Researcher: The target is a DUF302 domain-containing protein from an unclassified Synechococcus.

Target sequence: MLAVLDLGDSLRSKGINFSEQCQVFEVCNPQQAAYVLSKDMKLTMALPCRISVFTEAGQTRIGMIRPEGMLSNLSTEPGLIELAHDVESATTAIIQAAAI

Starting nanobody, numbered sequentially: QVQLVESGGGLVQAGGSLRLACIASGRTISIYDMAWFRQAPGKEREFVAAITRSSDSTYYGESVKGRFTISRDNAKNTVYLQMNRLKPEDTAVYFCAADDLDYVYTFTPGAFDFWGQGTQVTVSS

Computed backbone of the complex, before any changes:
Amino acid sequence: MLAVLDLGDSLRSKGINFSEQCQVFEVCNPQQAAYVLSKDMKLTMALPCRISVFTEAGQTRIGMIRPEGMLSNLSTEPGLIELAHDVESATTAIIQAAAI
Amino acid sequence: QVQLVESGGGLVQAGGSLRLACIASGRTISIYDMAWFRQAPGKEREFVAAITRSSDSTYYGESVKGRFTISRDNAKNTVYLQMNRLKPEDTAVYFCAADDLDYVYTFTPGAFDFWGQGTQVTVSS
């Protein structure tokens, strides 16, 4: 985990009437990030992976946008697609462990 | 829209095995995360197992880990739940569920949009 952004508190601190909880957690495996960037530096715009903890319709949710879908829309490099599978599997495991 | 139909439920003695199947139609299951949930009388729906679309990674509820195995056959458009060493506590209606969203959430009932009608599993002592 690289960083935490409490977006909900940030919005409220600027006077915006925002009633939900919203925290964004940045997660990064340095070896995987280095591999991705070695193939195409423009992919830095999709990094790092973000896991959000937020409220919606009275429920707390923990989730992320799927890394495989995101990367496969940006690159056809076979090594990146295989890595995206690994990244998605690892981050999915983090999300399920956090629900305990 | 994907349609899900469960089968394979029934009555089994404790210690026995059952294999549930969830047959999908309308859409190929290759684009979905697939899961099994169960609901015993008077209780909330409980996560049993999930298999992801991208890597076929599998996840299990704590009470079934080591005893149940989820698997997927994309060619038959079917998801299976192999249930071994069954206990009376496993008695429930078992539901197949599917999610094709571009997000992944924790595996709760609210994370899945598509559901089968359920199949009853009864484990006698």
């Amino acid at each position: 985990m690289l960083a935490v952004l409490d977006l909900g508190d940030s919005l409220r601190s600027k006077g915006i009437n925002f009633s939900e909880q919203c925290q964004v957690f940045e997660v990064c495996n340095p070896q995987q990030a280095a591999y991705v960037l070695s193939k195409d530096m423009k992919l830095t715009m999709a990094l790092p992976c973000r896991i959000s903890v937020f409220t919606e319709a009275g429920q707390t949710r923990i989730g992320m946008i799927r890394p495989e879908g995101m990367l496969s829309n940006l690159s056809t490099e076979p090594g990146l697609i295989e890595l995206a599978h690994d990244v998605e599997s690892a981050t999915t495991a983090i999300i399920q462990a956090a629900a305990i | 829209q994907v349609q899900l139909v469960e089968s394979g439920g029934g009555l089994v003695q404790a210690g026995g095995s059952l294999r549930l199947a969830c047959i999908a139609s309308g859409r190929t299951i290759s684009i979905y995360d697939m899961a099994w949930f169960r609901q015993a009388p008077g209780k909330e729906r409980e996560f049993v197992a999930a298999i992801t679309r991208s890597s076929d990674s599998t996840y299990y509820g704590e009470s079934v880990k080591g005893r149940f195995t989820i698997s997927r056959d994309n060619a038959k458009n079917t998801v299976y739940l192999q249930m071994n060493r069954l206990k009376p506590e496993d008695t429930a209606v078992y539901f197949c569920a599917a999610d094709d969203l571009d997000y992944v959430y924790t595996f709760t009932p609210g994370a899945f949009d598509f559901w089968g009608q359920g199949t009853q599993v009864t484990v006698s002592s």

Modeller: Every structure and binding verdict here comes from computation, not experiment.

Researcher: Binder Y105 in CDR3 rests on target R61 and G63, F107 rests on target Q96, and both hydrogen-bond to Q96 through their backbones. Might the Y105P, F107V variant be expected to bind more poorly?

Modeller: Yes, far poorer binding is expected, with no reliable placement on the target. Both rings go, and proline lacks a backbone NH, so packing and loop shape may both suffer.

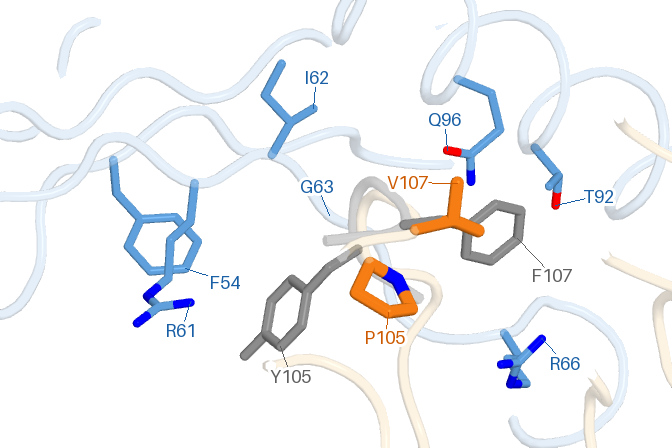
Y105P and F107V near target R61, G63 and Q96, with old side chains gray, new ones orange and target residues blue. Here and below, any dashes link polar atoms that lie close in one sampled model; a bond that most other predictions lack is treated as absent in the text.

Researcher: Binder Y59 in CDR2 hydrogen-bonds to target S89's backbone and lies across helical T92, A93 and Q96. L101 in CDR3 makes a backbone hydrogen bond to target R66. Should Y59K with L101F keep, gain or lose binding?

Modeller: It is predicted to lose a great deal, and its position is uncertain. Flexible, charged lysine may cover that helix poorly, though either swap could be responsible.

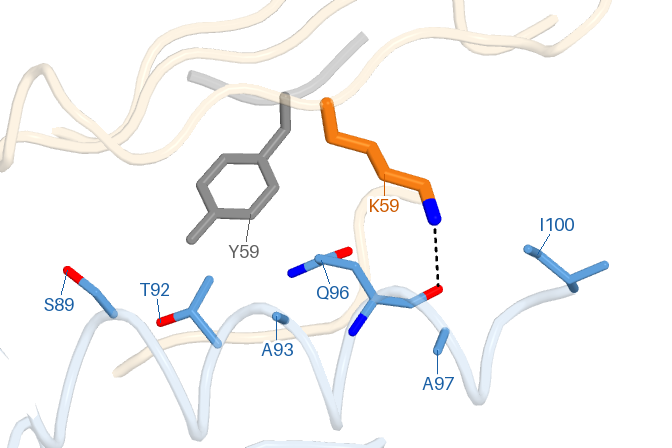
Y59K beside target S89, T92, A93 and Q96.

Researcher: Binder R53 in CDR2 leans on target R66 despite their like charges, and Y103's backbone hydrogen-bonds to it. Categorise R53W with Y103M: affinity-enhancing, reducing or neutral.

Modeller: Affinity-reducing, by prediction, without a trustworthy pose. Tryptophan removes the like charge but may be too bulky here.

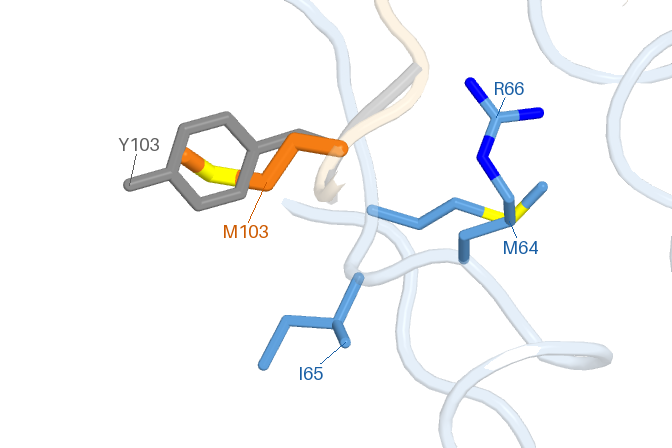
Y103M beside target M64, I65 and R66.

Researcher: Binder S54 hydrogen-bonds to target E68 and touches H85. T106 pairs backbones with target I62 and contacts I62, I95 and A99. Does S54L with T106F improve binding?

Modeller: No, predicted binding worsens and the docking is unsettled. Both swaps replace small hydroxyl side chains with larger hydrophobic ones, plausibly costing the E68 bond or crowding the site.

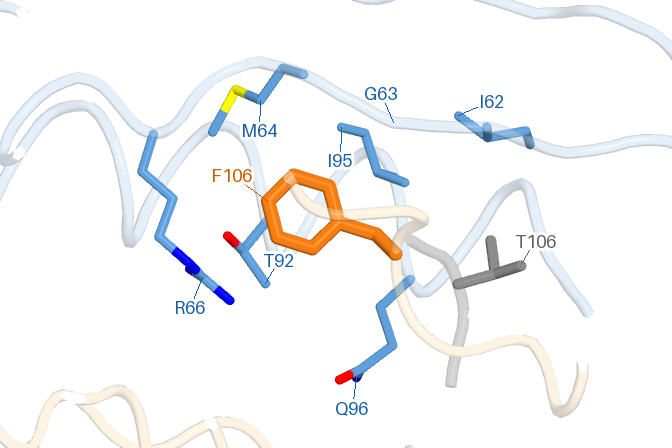
T106F near target I62, I95 and Q96.

Researcher: Binder S55 only grazes target H85 and S89, while Y105 rests on R61 and G63. Is S55N with Y105R a better binder than the running best?

Modeller: No, it is modelled as poorer, with no dependable pose. Arginine may be repelled by target R61 and cover the strand less well than a ring.

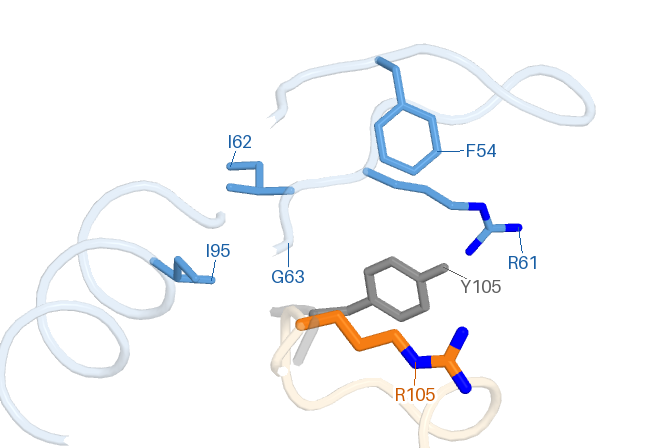
Y105R near target F54, R61 and G63.

Researcher: Take S54D, L101I and F107P, at binder residues that hydrogen-bond to target E68, R66 and Q96 respectively. Might binding be poorer?

Modeller: Yes, it should be far poorer, and no clear arrangement emerges. Aspartate would face acidic E68, and proline cannot donate a backbone hydrogen bond. Either could matter.

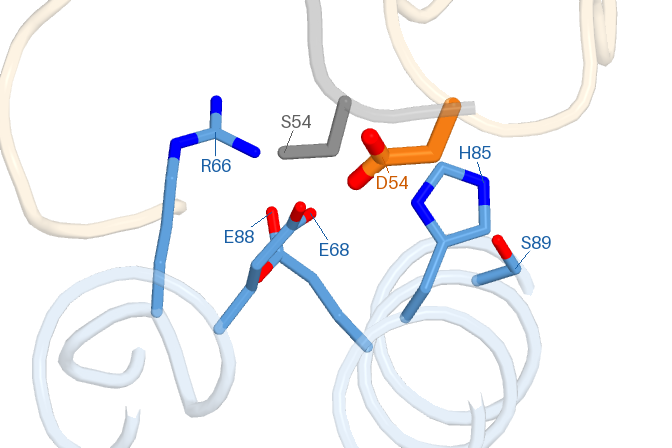
S54D near target E68, H85 and E88.

Researcher: Y103S and F107M remove rings from the binder residues bonded to target R66 and Q96. Is binding kept, gained or lost?

Modeller: A large loss is predicted, again without a credible pose. The backbone bonds remain chemically possible, so the side chains probably help pack or shape CDR3.

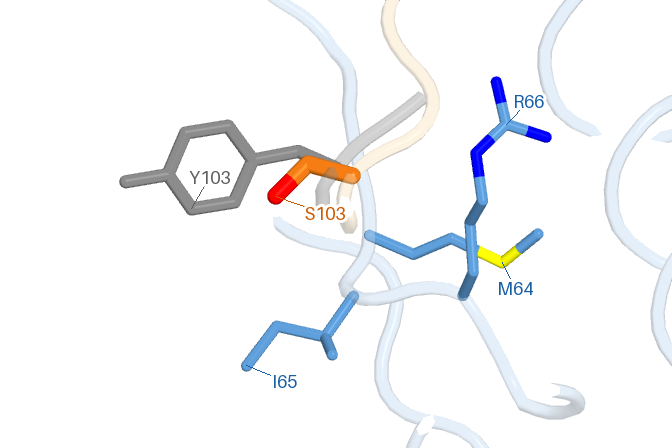
Y103S beside target M64, I65 and R66.

Researcher: Binder Y103 bonds to target R66 through its backbone, and G110 in CDR3 just brushes target R61. How would you categorise Y103L with G110R?

Modeller: Predicted to enhance affinity, so this becomes the running best. L103 nestles against target I65. R110 forms a salt bridge with target E56, hydrogen-bonds to its backbone and to Q59, and lies along R61 despite the like charge. Reaching polar partners that glycine cannot probably helps, though leucine may contribute.

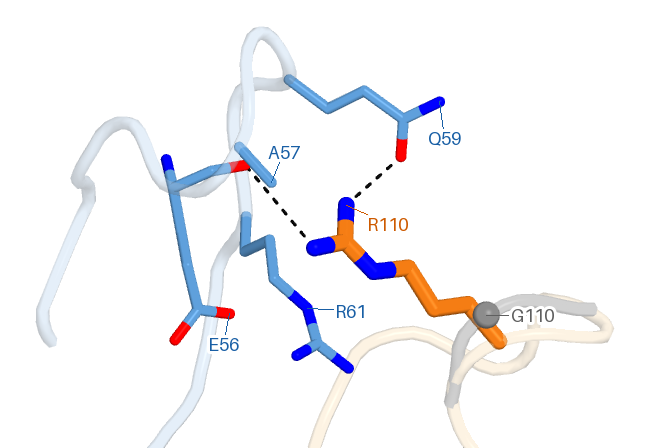
G110R with target E56, Q59 and R61.

Researcher: Binder R53 leans on target R66, and S54 contacts E68 and H85. Does R53W with S54H improve binding?

Modeller: No, it is computed to be much worse, and cannot be placed with confidence. Two adjacent rings may overcrowd this part of CDR2.

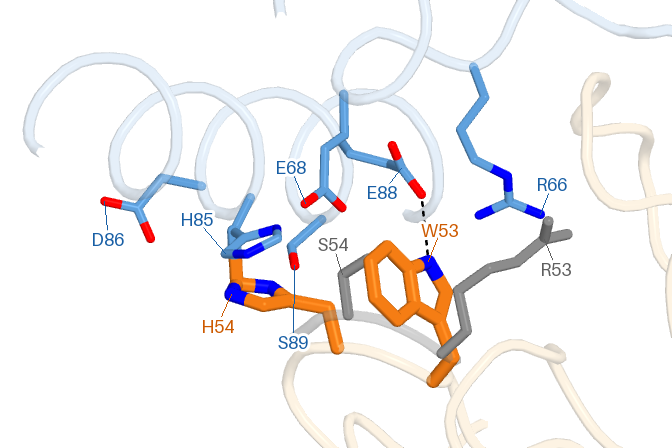
R53W and S54H near target R66, E68 and H85.

Researcher: Binder L103 touches target I65, and T106 contacts I62, I95 and A99. Does L103Y with T106S beat the running best?

Modeller: No, poorer binding is predicted. Y103 also touches I65. S106 keeps the backbone pairing with I62 but loses threonine's packing, suggesting the methyl group matters. R110 also loses its bonds to target E56, so the loop may shift.

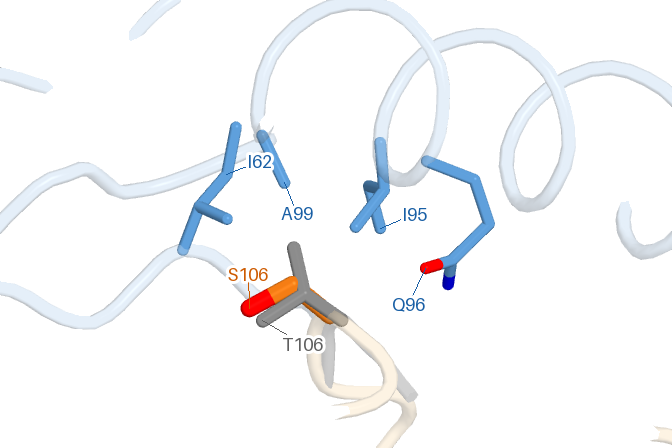
T106S with target I62, I95 and A99.

Researcher: Binder S55 skims target H85 and S89, D99's starting salt bridge to R66 is no longer steady, and T106 sits against I62, I95 and A99. Might S55T, D99N and T106H together bind more poorly?

Modeller: No, they should bind better, and all three join the running best. T55 rests on target H85, while N99 hardly reaches R66. H106 keeps the I62 pairing and contacts I95, Q96 and I100. Its polar ring may suit this partly polar patch better than phenylalanine, but no swap is isolated.

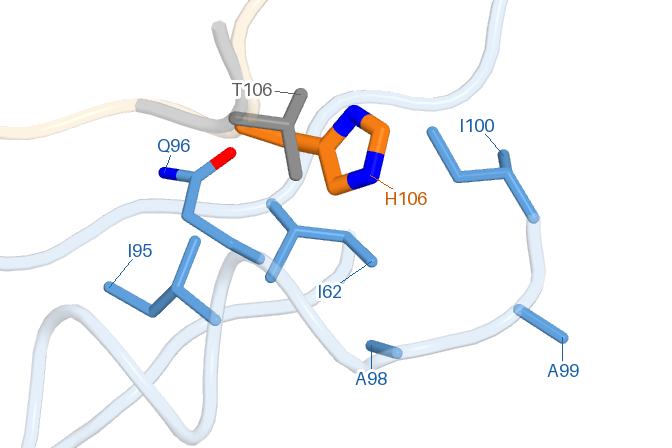
T106H with target I62, I95, Q96 and I100.

Researcher: Binder S54 now hydrogen-bonds to target E68 and E88, and F107 still lies against Q96. Should S54T with F107L keep, gain or lose binding?

Modeller: The prediction is a large loss. L107 retains the Q96 contacts, but T54 touches H85 and E88 without bonding to either glutamate. Binder S57 also loses its bond to target S89, and Y59 its contact with A93. Threonine's methyl may displace CDR2, although losing the F107 ring could also count.

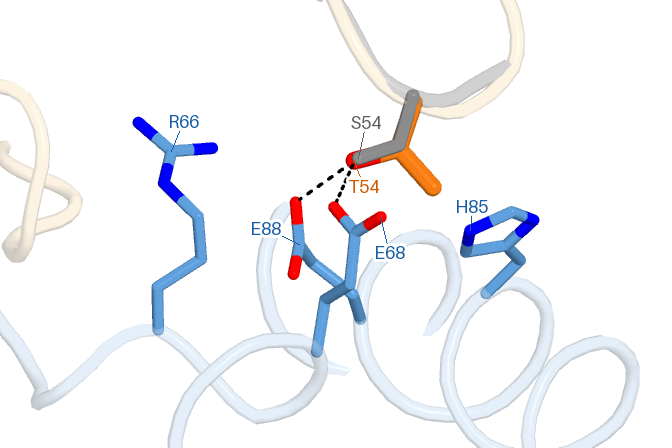
S54T with target E68, H85 and E88.

Researcher: Binder S57 hydrogen-bonds to target S89, and L101's backbone to R66. Categorise S57D with L101R.

Modeller: Affinity-enhancing in the model, and both carry forward. Both bonds persist, and binder T55 gains one to S89, while S54 loses its bond to E88. Aspartate is a good acceptor for a serine hydroxyl, but R101 approaches like-charged target R61, so the contacts explain the gain only partly.

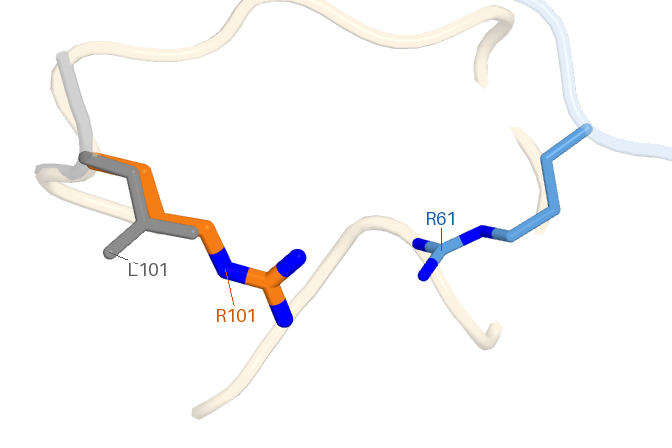
L101R near target R61.

Researcher: Binder L103 touches target I65, and R110 engages E56, Q59 and R61. Does L103A with R110K improve binding?

Modeller: No, it is predicted to be roughly neutral, so the running best stays. A103 makes only faint contact. K110 keeps hydrogen bonds to Q59 and R61 but none to E56, suggesting that neither the salt bridge nor the I65 contact is essential.

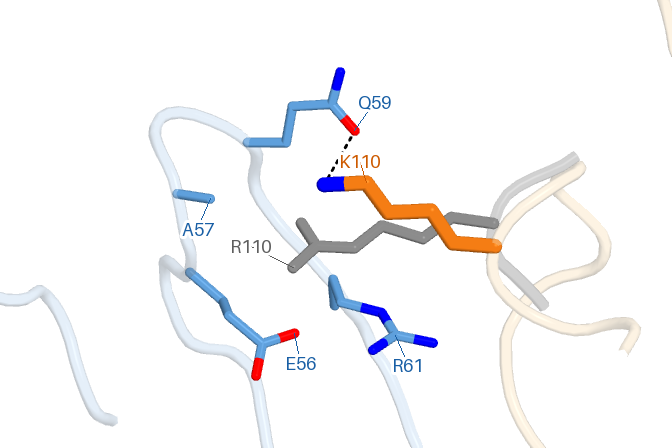
R110K with target E56, Q59 and R61.

Researcher: Binder D102 pairs backbones with target R66, and R110 bonds to E56, Q59 and R61. Is D102T with R110E the better binder?

Modeller: No, it is expected to be poorer. T102 keeps the pairing. E110 touches Q59 and keeps the backbone bond to R61, but loses the bonds to E56 and Q59. A negative charge near E56 may be unwelcome, though removing D102's charge could matter too.

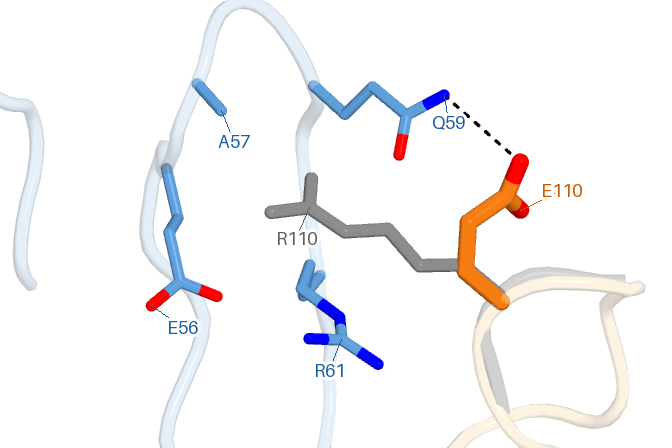
R110E with target E56, Q59 and R61.

Researcher: Binder D33 in CDR1 forms a salt bridge with target R66, and D57 hydrogen-bonds to S89. Might D33Q with D57T bind more poorly?

Modeller: Yes, far poorer binding is predicted, with no convincing pose. Neutral glutamine cannot form that salt bridge, a plausible cause, but D57T may share the blame.

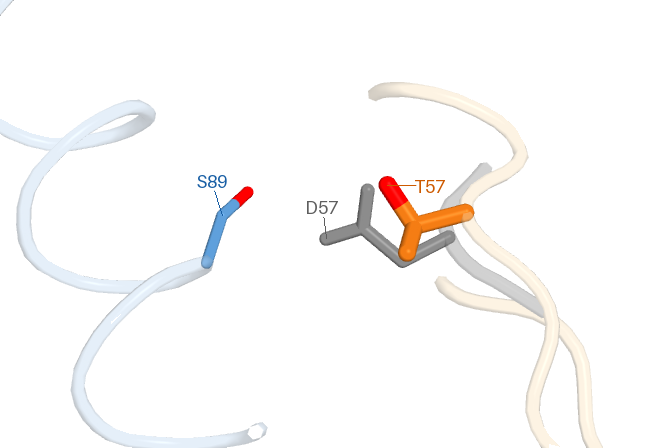
D57T near target S89, with the variant laid onto the earlier design's pose.

Researcher: Which design comes out best overall?

Modeller: The one carrying S55T, S57D, D99N, L101R, Y103L, T106H and G110R. Its modelled interface is confident, and it is predicted to bind far better than the start.

Final sequence: QVQLVESGGGLVQAGGSLRLACIASGRTISIYDMAWFRQAPGKEREFVAAITRSTDDTYYGESVKGRFTISRDNAKNTVYLQMNRLKPEDTAVYFCAANDRDLVYHFTPRAFDFWGQGTQVTVSS

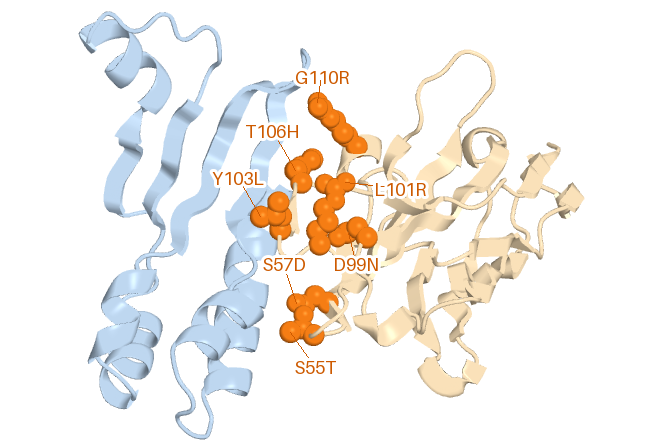
The whole final complex, with the target pale blue, the binder pale orange and side chains that differ from the start as orange spheres.

Researcher: What does this target want from a binder?

Modeller: The predictions favor a CDR3 whose backbone pairs with target I62, M64 and R66 through binder positions 106, 104 and 102. They favor aromatic Y105 and F107, histidine at 106 against the target's helix, and arginine or lysine at 110 near target E56 and Q59. Elsewhere they favor acidic D33 facing target R66, small S54 bonding to E68, polar T55 and D57 at S89, and Y59 across the helix.

They disfavor proline at 105 or 107, larger residues at 54, tryptophan at 53, serine at 106 and glutamate at 110. Because the swaps come in groups, each single-position preference remains an inference.